Biochemist: The target is the FucA protein from Dehalococcoides, possibly just one domain of it: MNRQIPPETLNWFIQAGKLLFSRGLVSSHSGNLSQRQQDKLYITRTGSSLPLFAETDLILTGIDYDDQFTPLASSELPVHRAIYRRTSAKAIVHAHPPYAAALSLLKAEIIPDCGEGLYCMGAIPVIGFGERVHPGGMAEEAAQALENRKIIVVAGHGSFAIGETIEEALKYTFALEEMCQVTYLARQLKRAC

The starting design is a 63-residue minibinder: MTESERLMIEFKALNNRALELYRAYEASGGDPEIQAEHLRWYEMAKEVLAELLDAFEEEEARQ

Modelled complex:
Amino acid sequence: MNRQIPPETLNWFIQAGKLLFSRGLVSSHSGNLSQRQQDKLYITRTGSSLPLFAETDLILTGIDYDDQFTPLASSELPVHRAIYRRTSAKAIVHAHPPYAAALSLLKAEIIPDCGEGLYCMGAIPVIGFGERVHPGGMAEEAAQALENRKIIVVAGHGSFAIGETIEEALKYTFALEEMCQVTYLARQLKRAC
Amino acid sequence: MTESERLMIEFKALNNRALELYRAYEASGGDPEIQAEHLRWYEMAKEVLAELLDAFEEEEARQ
């Protein structure tokens, strides 16, 4: 069952893993991805390496129920499940963009500080701002924030992006970090002047 | 204990060891000897995972 994965699905997990790693948005063992399949989801397994991702690393398990494959799934499966239950998302990308993570320790929202670029994403909510750790409880807050956003940041942790495809969620992830990097650098230049 | 139950226990042990070695690799600042050991355990975990997935299919087919 797990081995009859559509080739296009597997290819996007492999390609997204390589792209995220090459852009410095995950370490070799951080981040996770999922894609909805009716009442189930394909999700990256516990302990998988996104830049080394292979077919056996892709787990199919239930959105609203556990099965024998559930223990193999990413430890962040509850967050992915909550998002699919509250939104129309078909794909989720969880990454650790460094500039977004840094700004999330300083602000409850990330707002592009580049003038004309503000219309692309709007304010990005920072879930759990002022807190260090939100295991379990973060899942519902993250899912609620994604009901009317395509991407959010969990304070000091990382981003969750949604889309109709992994490619779409990946684009929001790249856009977030690029805006955060520009914002950070621009503020540093102002301080130095 | 079923074959899949035994393989799940083995997979979890190997996977946890691989993750411990990865954390040691990071803490060492990128020691290539620790990286090599991590990759050996990572590959062992992958081999057992493939066996585990096969065992799930075989057990389902018997039902």

Where does it sit?

Structural biologist: Its two helices lie across a site made largely of loops, including the target's H29, R45, T56, F69 and L72. The structures and binding outcomes are all predictions, with no measurements behind them.

Biochemist: The first trial is A50L/E60Q. Binder A50 grazes target T56, and E60 hydrogen-bonds to target Q68. Is this an improvement or a regression over the start?

Structural biologist: A large predicted regression, with no reliable placement of the binder. Leucine may crowd target T56, or the glutamate's charge may matter, but the pair doesn't separate these possibilities.

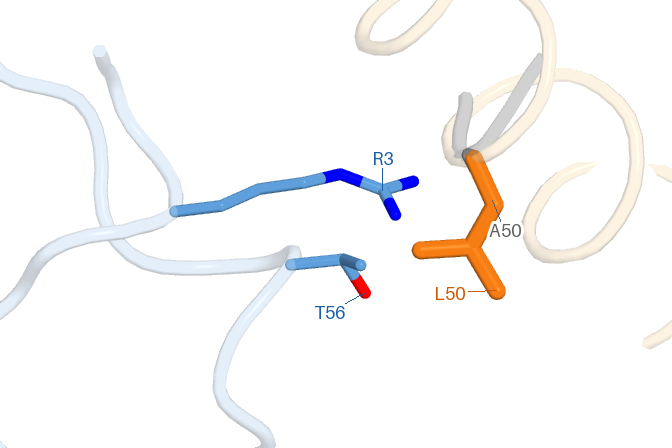
A50L overlaid on the earlier pose near target R3 and T56, with the old side chain gray, the new one orange and target residues blue. Dashes in these pictures mark polar contacts in a single prediction; the text follows the consensus of the predictions, so the two can differ.

Biochemist: Next is L19N/D54S. Binder L19 rests against target H29 and G47, while D54 has no steady partner. Is the pair likely to harm binding?

Structural biologist: Yes, it is predicted to be harmful, and the binding arrangement becomes uncertain. Polar asparagine may cover that patch less well than leucine, though either change could be responsible.

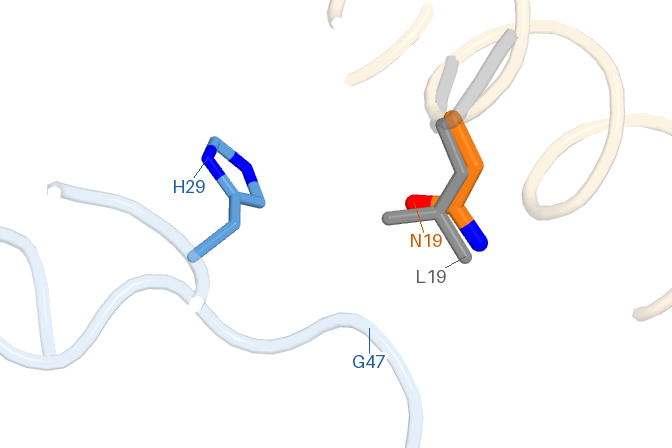
L19N beside target H29 and G47.

Biochemist: Binder K12 only brushes target P71. Does the K12M variant bind less well than the start?

Structural biologist: Yes, far less well in the prediction, and it finds no convincing position. So slight a contact doesn't explain the loss.

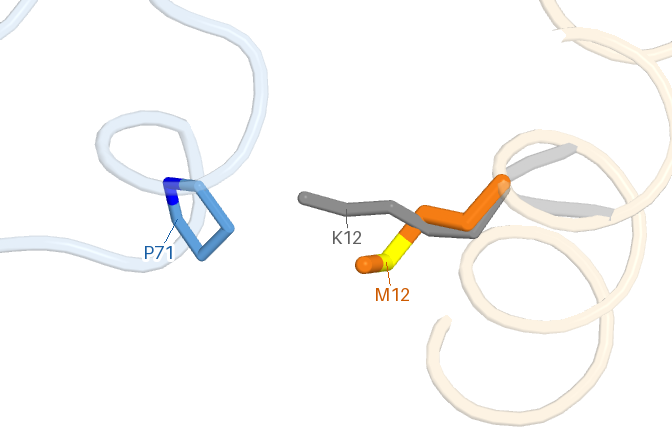
K12M overlaid on the earlier pose, near target P71.

Biochemist: Binder L39 skims target L52, and binder L53 nestles against target T56 and F69. Does L39M/L53G hold on more tightly?

Structural biologist: Seemingly not; its modelled grip loosens greatly, leaving its placement unclear. Glycine removes a hydrophobic side chain and tends to destabilize helices, making it the likelier culprit, but it isn't tested alone.

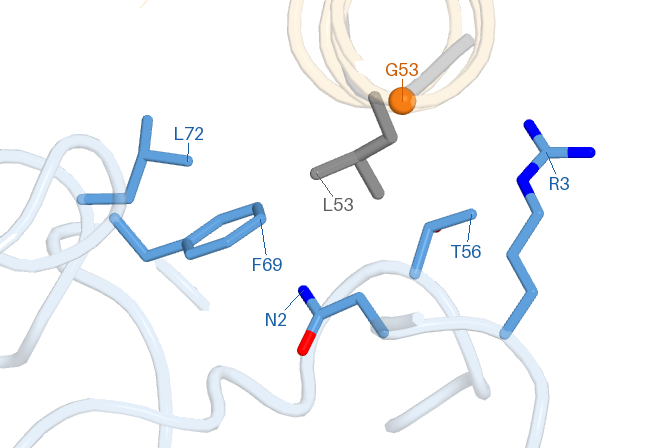
L53G overlaid on the earlier pose, near target R3, T56, F69 and L72.

Biochemist: Binder E57 hydrogen-bonds to the backbone of target M1. True or false: E57L makes a weaker binder.

Structural biologist: False, it is predicted to be stronger, and becomes the current lead. The leucine lies against target M1. Nonpolar contact with methionine may be worth more than a hydrogen bond that water can readily replace.

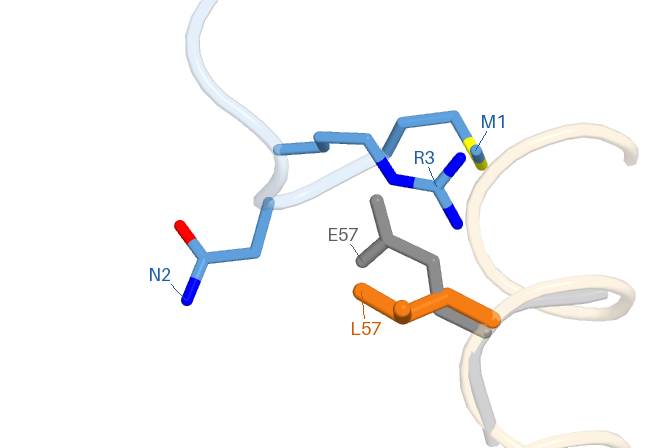
E57L beside target M1, N2 and R3.

Biochemist: Binder L49 sits against target R45, T56 and L72. Is L49K an improvement or a regression over the current lead?

Structural biologist: A severe computed regression, without a dependable bound structure. Lysine probably brings a charge into a tightly packed spot, close to the target's already positive R45.

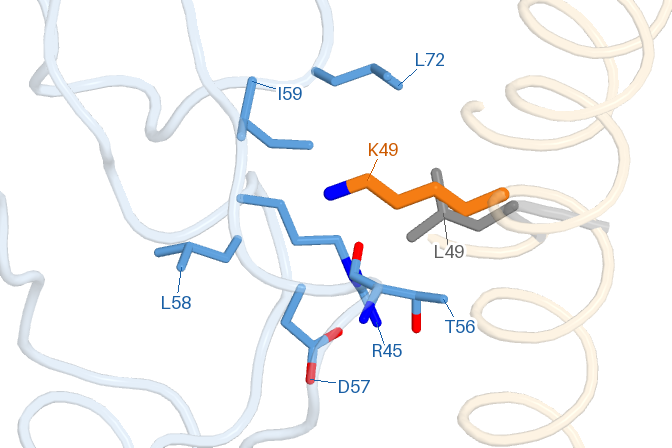
L49K overlaid on the earlier pose, among target R45, T56, D57 and L72.

Biochemist: Binder E37 makes no lasting target contact, and K46 only just reaches target T56. Is E37A/K46R likely to be harmful?

Structural biologist: No, it is predicted to be beneficial, and both changes join the current lead. Binder R46 forms a salt bridge with target D57 and a hydrogen bond to the backbone of target L52, while binder A37 stays out of contact. Binder Y42 also gains contact with target L52, though binder L53 loses target T56. Arginine's reach and broad hydrogen-bonding tip plausibly outweigh repulsion from nearby target R45, but E37A may contribute too.

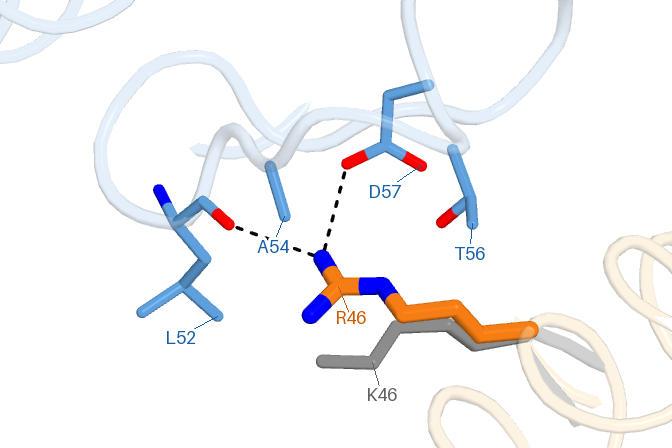
K46R with target L52, A54, T56 and D57.

Biochemist: Binder F56 leans on target Q68 and F69. Does the F56L variant hold on more tightly?

Structural biologist: Seemingly yes, by prediction, so it is carried forward. Leucine keeps the same partners, while binder L53 regains target T56 and binder L57 adds target R3 and F69. The smaller side chain may let this end of the helix settle closer.

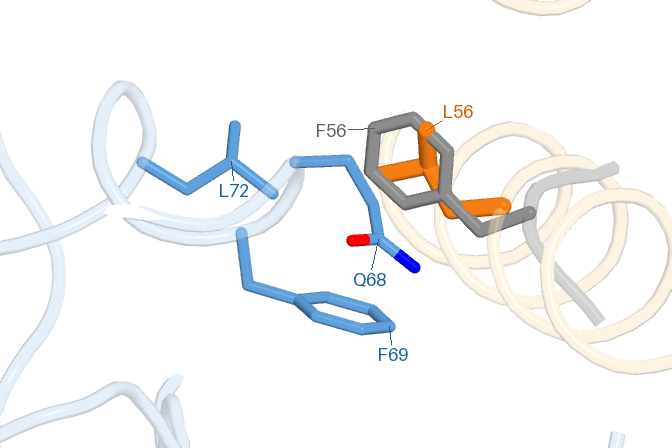
F56L beside target Q68, F69 and L72.

Biochemist: Binder D54 now lightly touches target M1. True or false: D54S alone weakens binding.

Structural biologist: True, predicted binding becomes much weaker, and no clear docking emerges. That faint contact doesn't account for it. The result does caution against blaming L19N alone for the earlier pair.

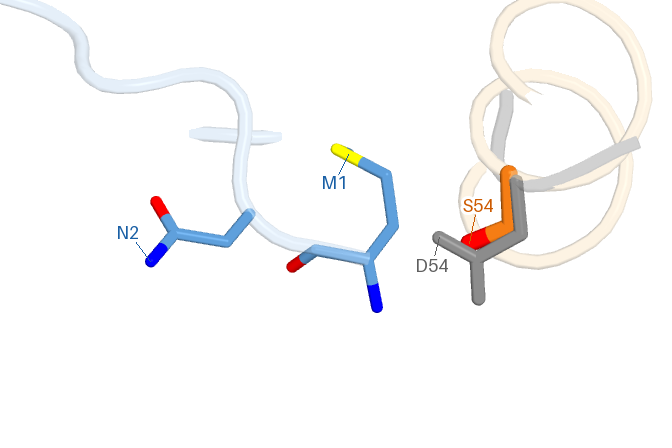
D54S overlaid on the earlier pose, near target M1 and N2.

Biochemist: Binder E26 grazes target S27, and E60 now only skims target Q68 and F69. Is E26V/E60K an improvement or a regression?

Structural biologist: A large predicted regression, with the binder's position unresolved. Valine is a poorer helix former and lysine reverses a charge, so either could be at fault.

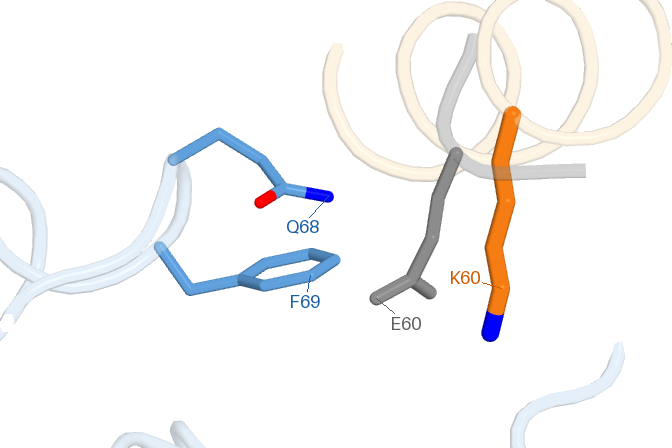
E60K overlaid on the earlier pose, near target Q68 and F69.

Biochemist: Back to binder D54 and its light touch on target M1. Is D54T likely to harm binding?

Structural biologist: Yes, harm is expected, though less than with serine. Threonine has no steady partner, although binder L53 picks up target R3. Since both replacements lose ground, the aspartate's negative charge may help in a way the contacts don't show.

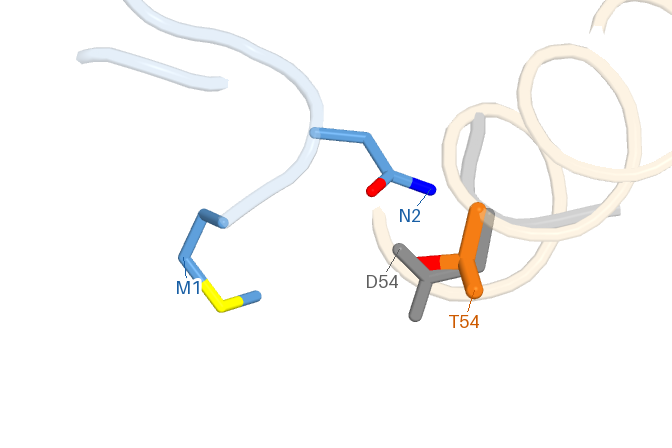
D54T near target M1 and N2.

Biochemist: With K12L, the lysine brushing target P71 becomes leucine. Does that bind less well than the current lead?

Structural biologist: No, about as well in the prediction, and the current lead keeps K12. Leucine makes no consistent target contact. Lysine therefore seems dispensable here, which leaves the methionine result, obtained on the starting design, unexplained.

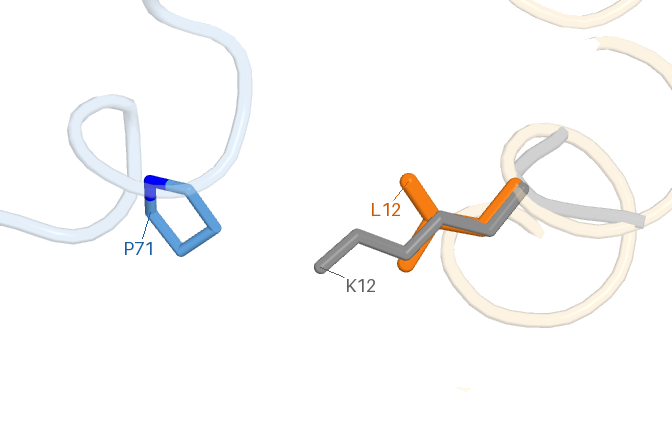
K12L near target P71.

Biochemist: Binder Y22 lies against target S28 and H29, and binder L56 against target Q68 and F69. Does Y22R/L56I hold on more tightly?

Structural biologist: Seemingly not; the computed grip loosens sharply, and no trustworthy arrangement remains. Arginine may be a poor substitute for an aromatic ring beside target H29, or isoleucine's branching near the backbone may spoil the fit. Neither change is isolated.

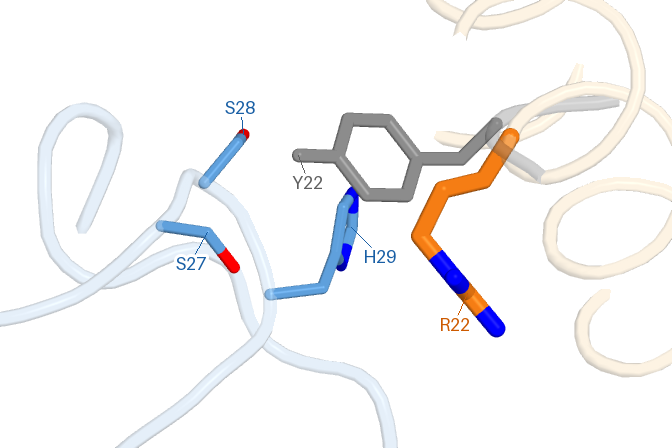
Y22R overlaid on the earlier pose, near target S27, S28 and H29.

Biochemist: True or false: E60I, replacing the glutamate that skims target Q68 and F69, makes a weaker binder.

Structural biologist: True, far weaker by prediction, with no settled placement. Glutamine and lysine here also accompany large losses, but this trial isolates the position. All three remove a negative charge, which may matter more than the sparse contacts suggest.

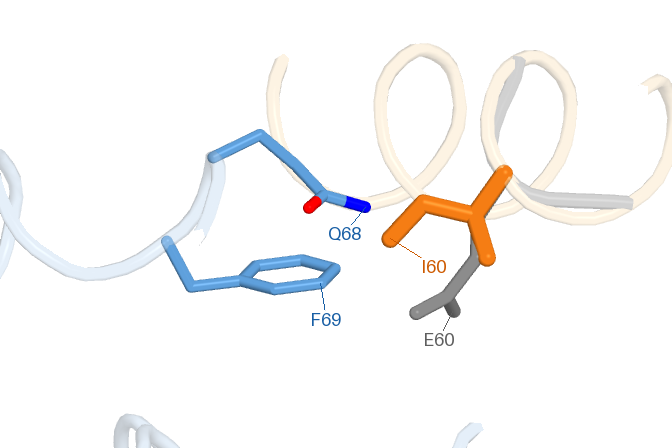
E60I overlaid on the earlier pose, near target Q68 and F69.

Biochemist: Binder M8 rests on target L72, and binder L56 on target Q68 and F69. Is M8K/L56K an improvement or a regression?

Structural biologist: A large regression in predicted binding. Binder K8 loses target L72 and merely grazes target P71. Binder K56 hydrogen-bonds to the backbone of target Q68 and lies along target Q68, F69 and L72. Those contacts may not repay the cost of putting charges on a largely hydrophobic patch, though each lysine's share is unknown.

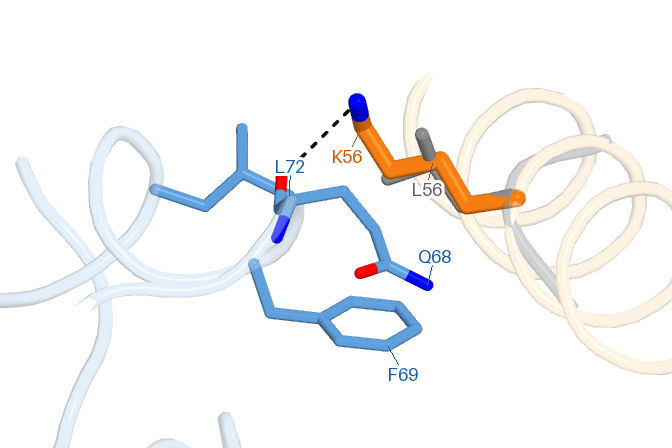
L56K with target Q68, F69 and L72.

Biochemist: Binder R46, close to target R45, bridges to target D57 and bonds to the backbone of target L52. Is R46N likely to be harmful?

Structural biologist: Yes, very harmful in the prediction. Asparagine makes no stable target contact, the binder shifts, and its Y42 loses target L52. The side chain is probably too short, and it lacks the charge for a salt bridge. This supports arginine's part in the earlier gain.

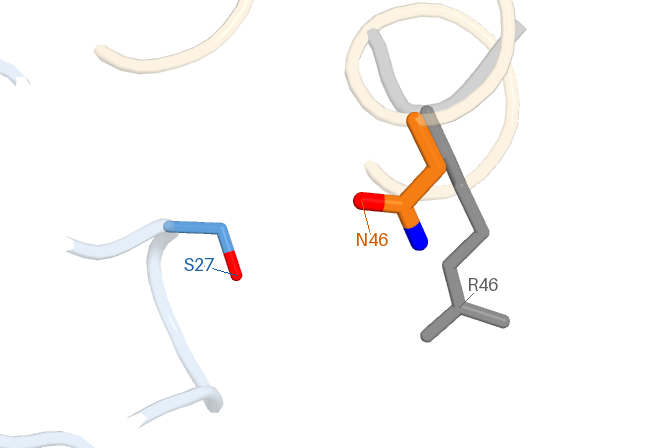
R46N near target S27, with the old binder overlaid on the new pose.

Biochemist: Which design comes out best overall?

Structural biologist: The one carrying E37A/K46R/F56L/E57L, predicted to bind far better than the start, with a confidently modelled interface: MTESERLMIEFKALNNRALELYRAYEASGGDPEIQAAHLRWYEMAREVLAELLDALLEEEARQ

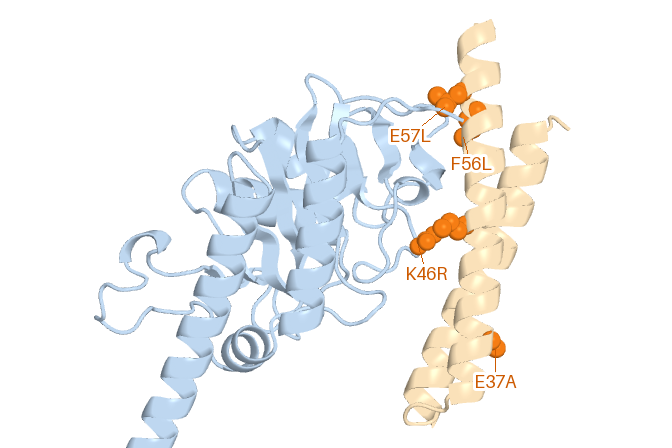
The whole final complex, with the target pale blue, the binder pale orange and side chains that differ from the start as orange spheres.

Biochemist: So what does this target want from a binder?

Structural biologist: The predictions favor a hydrophobic face, with binder M8, F11, L49 and L52 gathered around target L72. Leucines at binder positions 53, 56 and 57 extend it over target F69 and the neighboring M1, R3, T56 and Q68. They also favor arginine at binder position 46, long and positive enough to pair with target D57.

Further along, binder L19, Y22 and H38 cover target H29, while binder N15 and Y42 hydrogen-bond to the target loop running from R45 to S49. No single change tests those residues, so their roles rest mainly on the modelled structure.

The predictions argue against lysine in the hydrophobic face, most clearly at binder position 49, and against a short, neutral side chain at 46. Glycine at 53 is suspect too. Finally, they favor keeping the binder's acidic D54 and E60, even though both make only glancing contact with the target.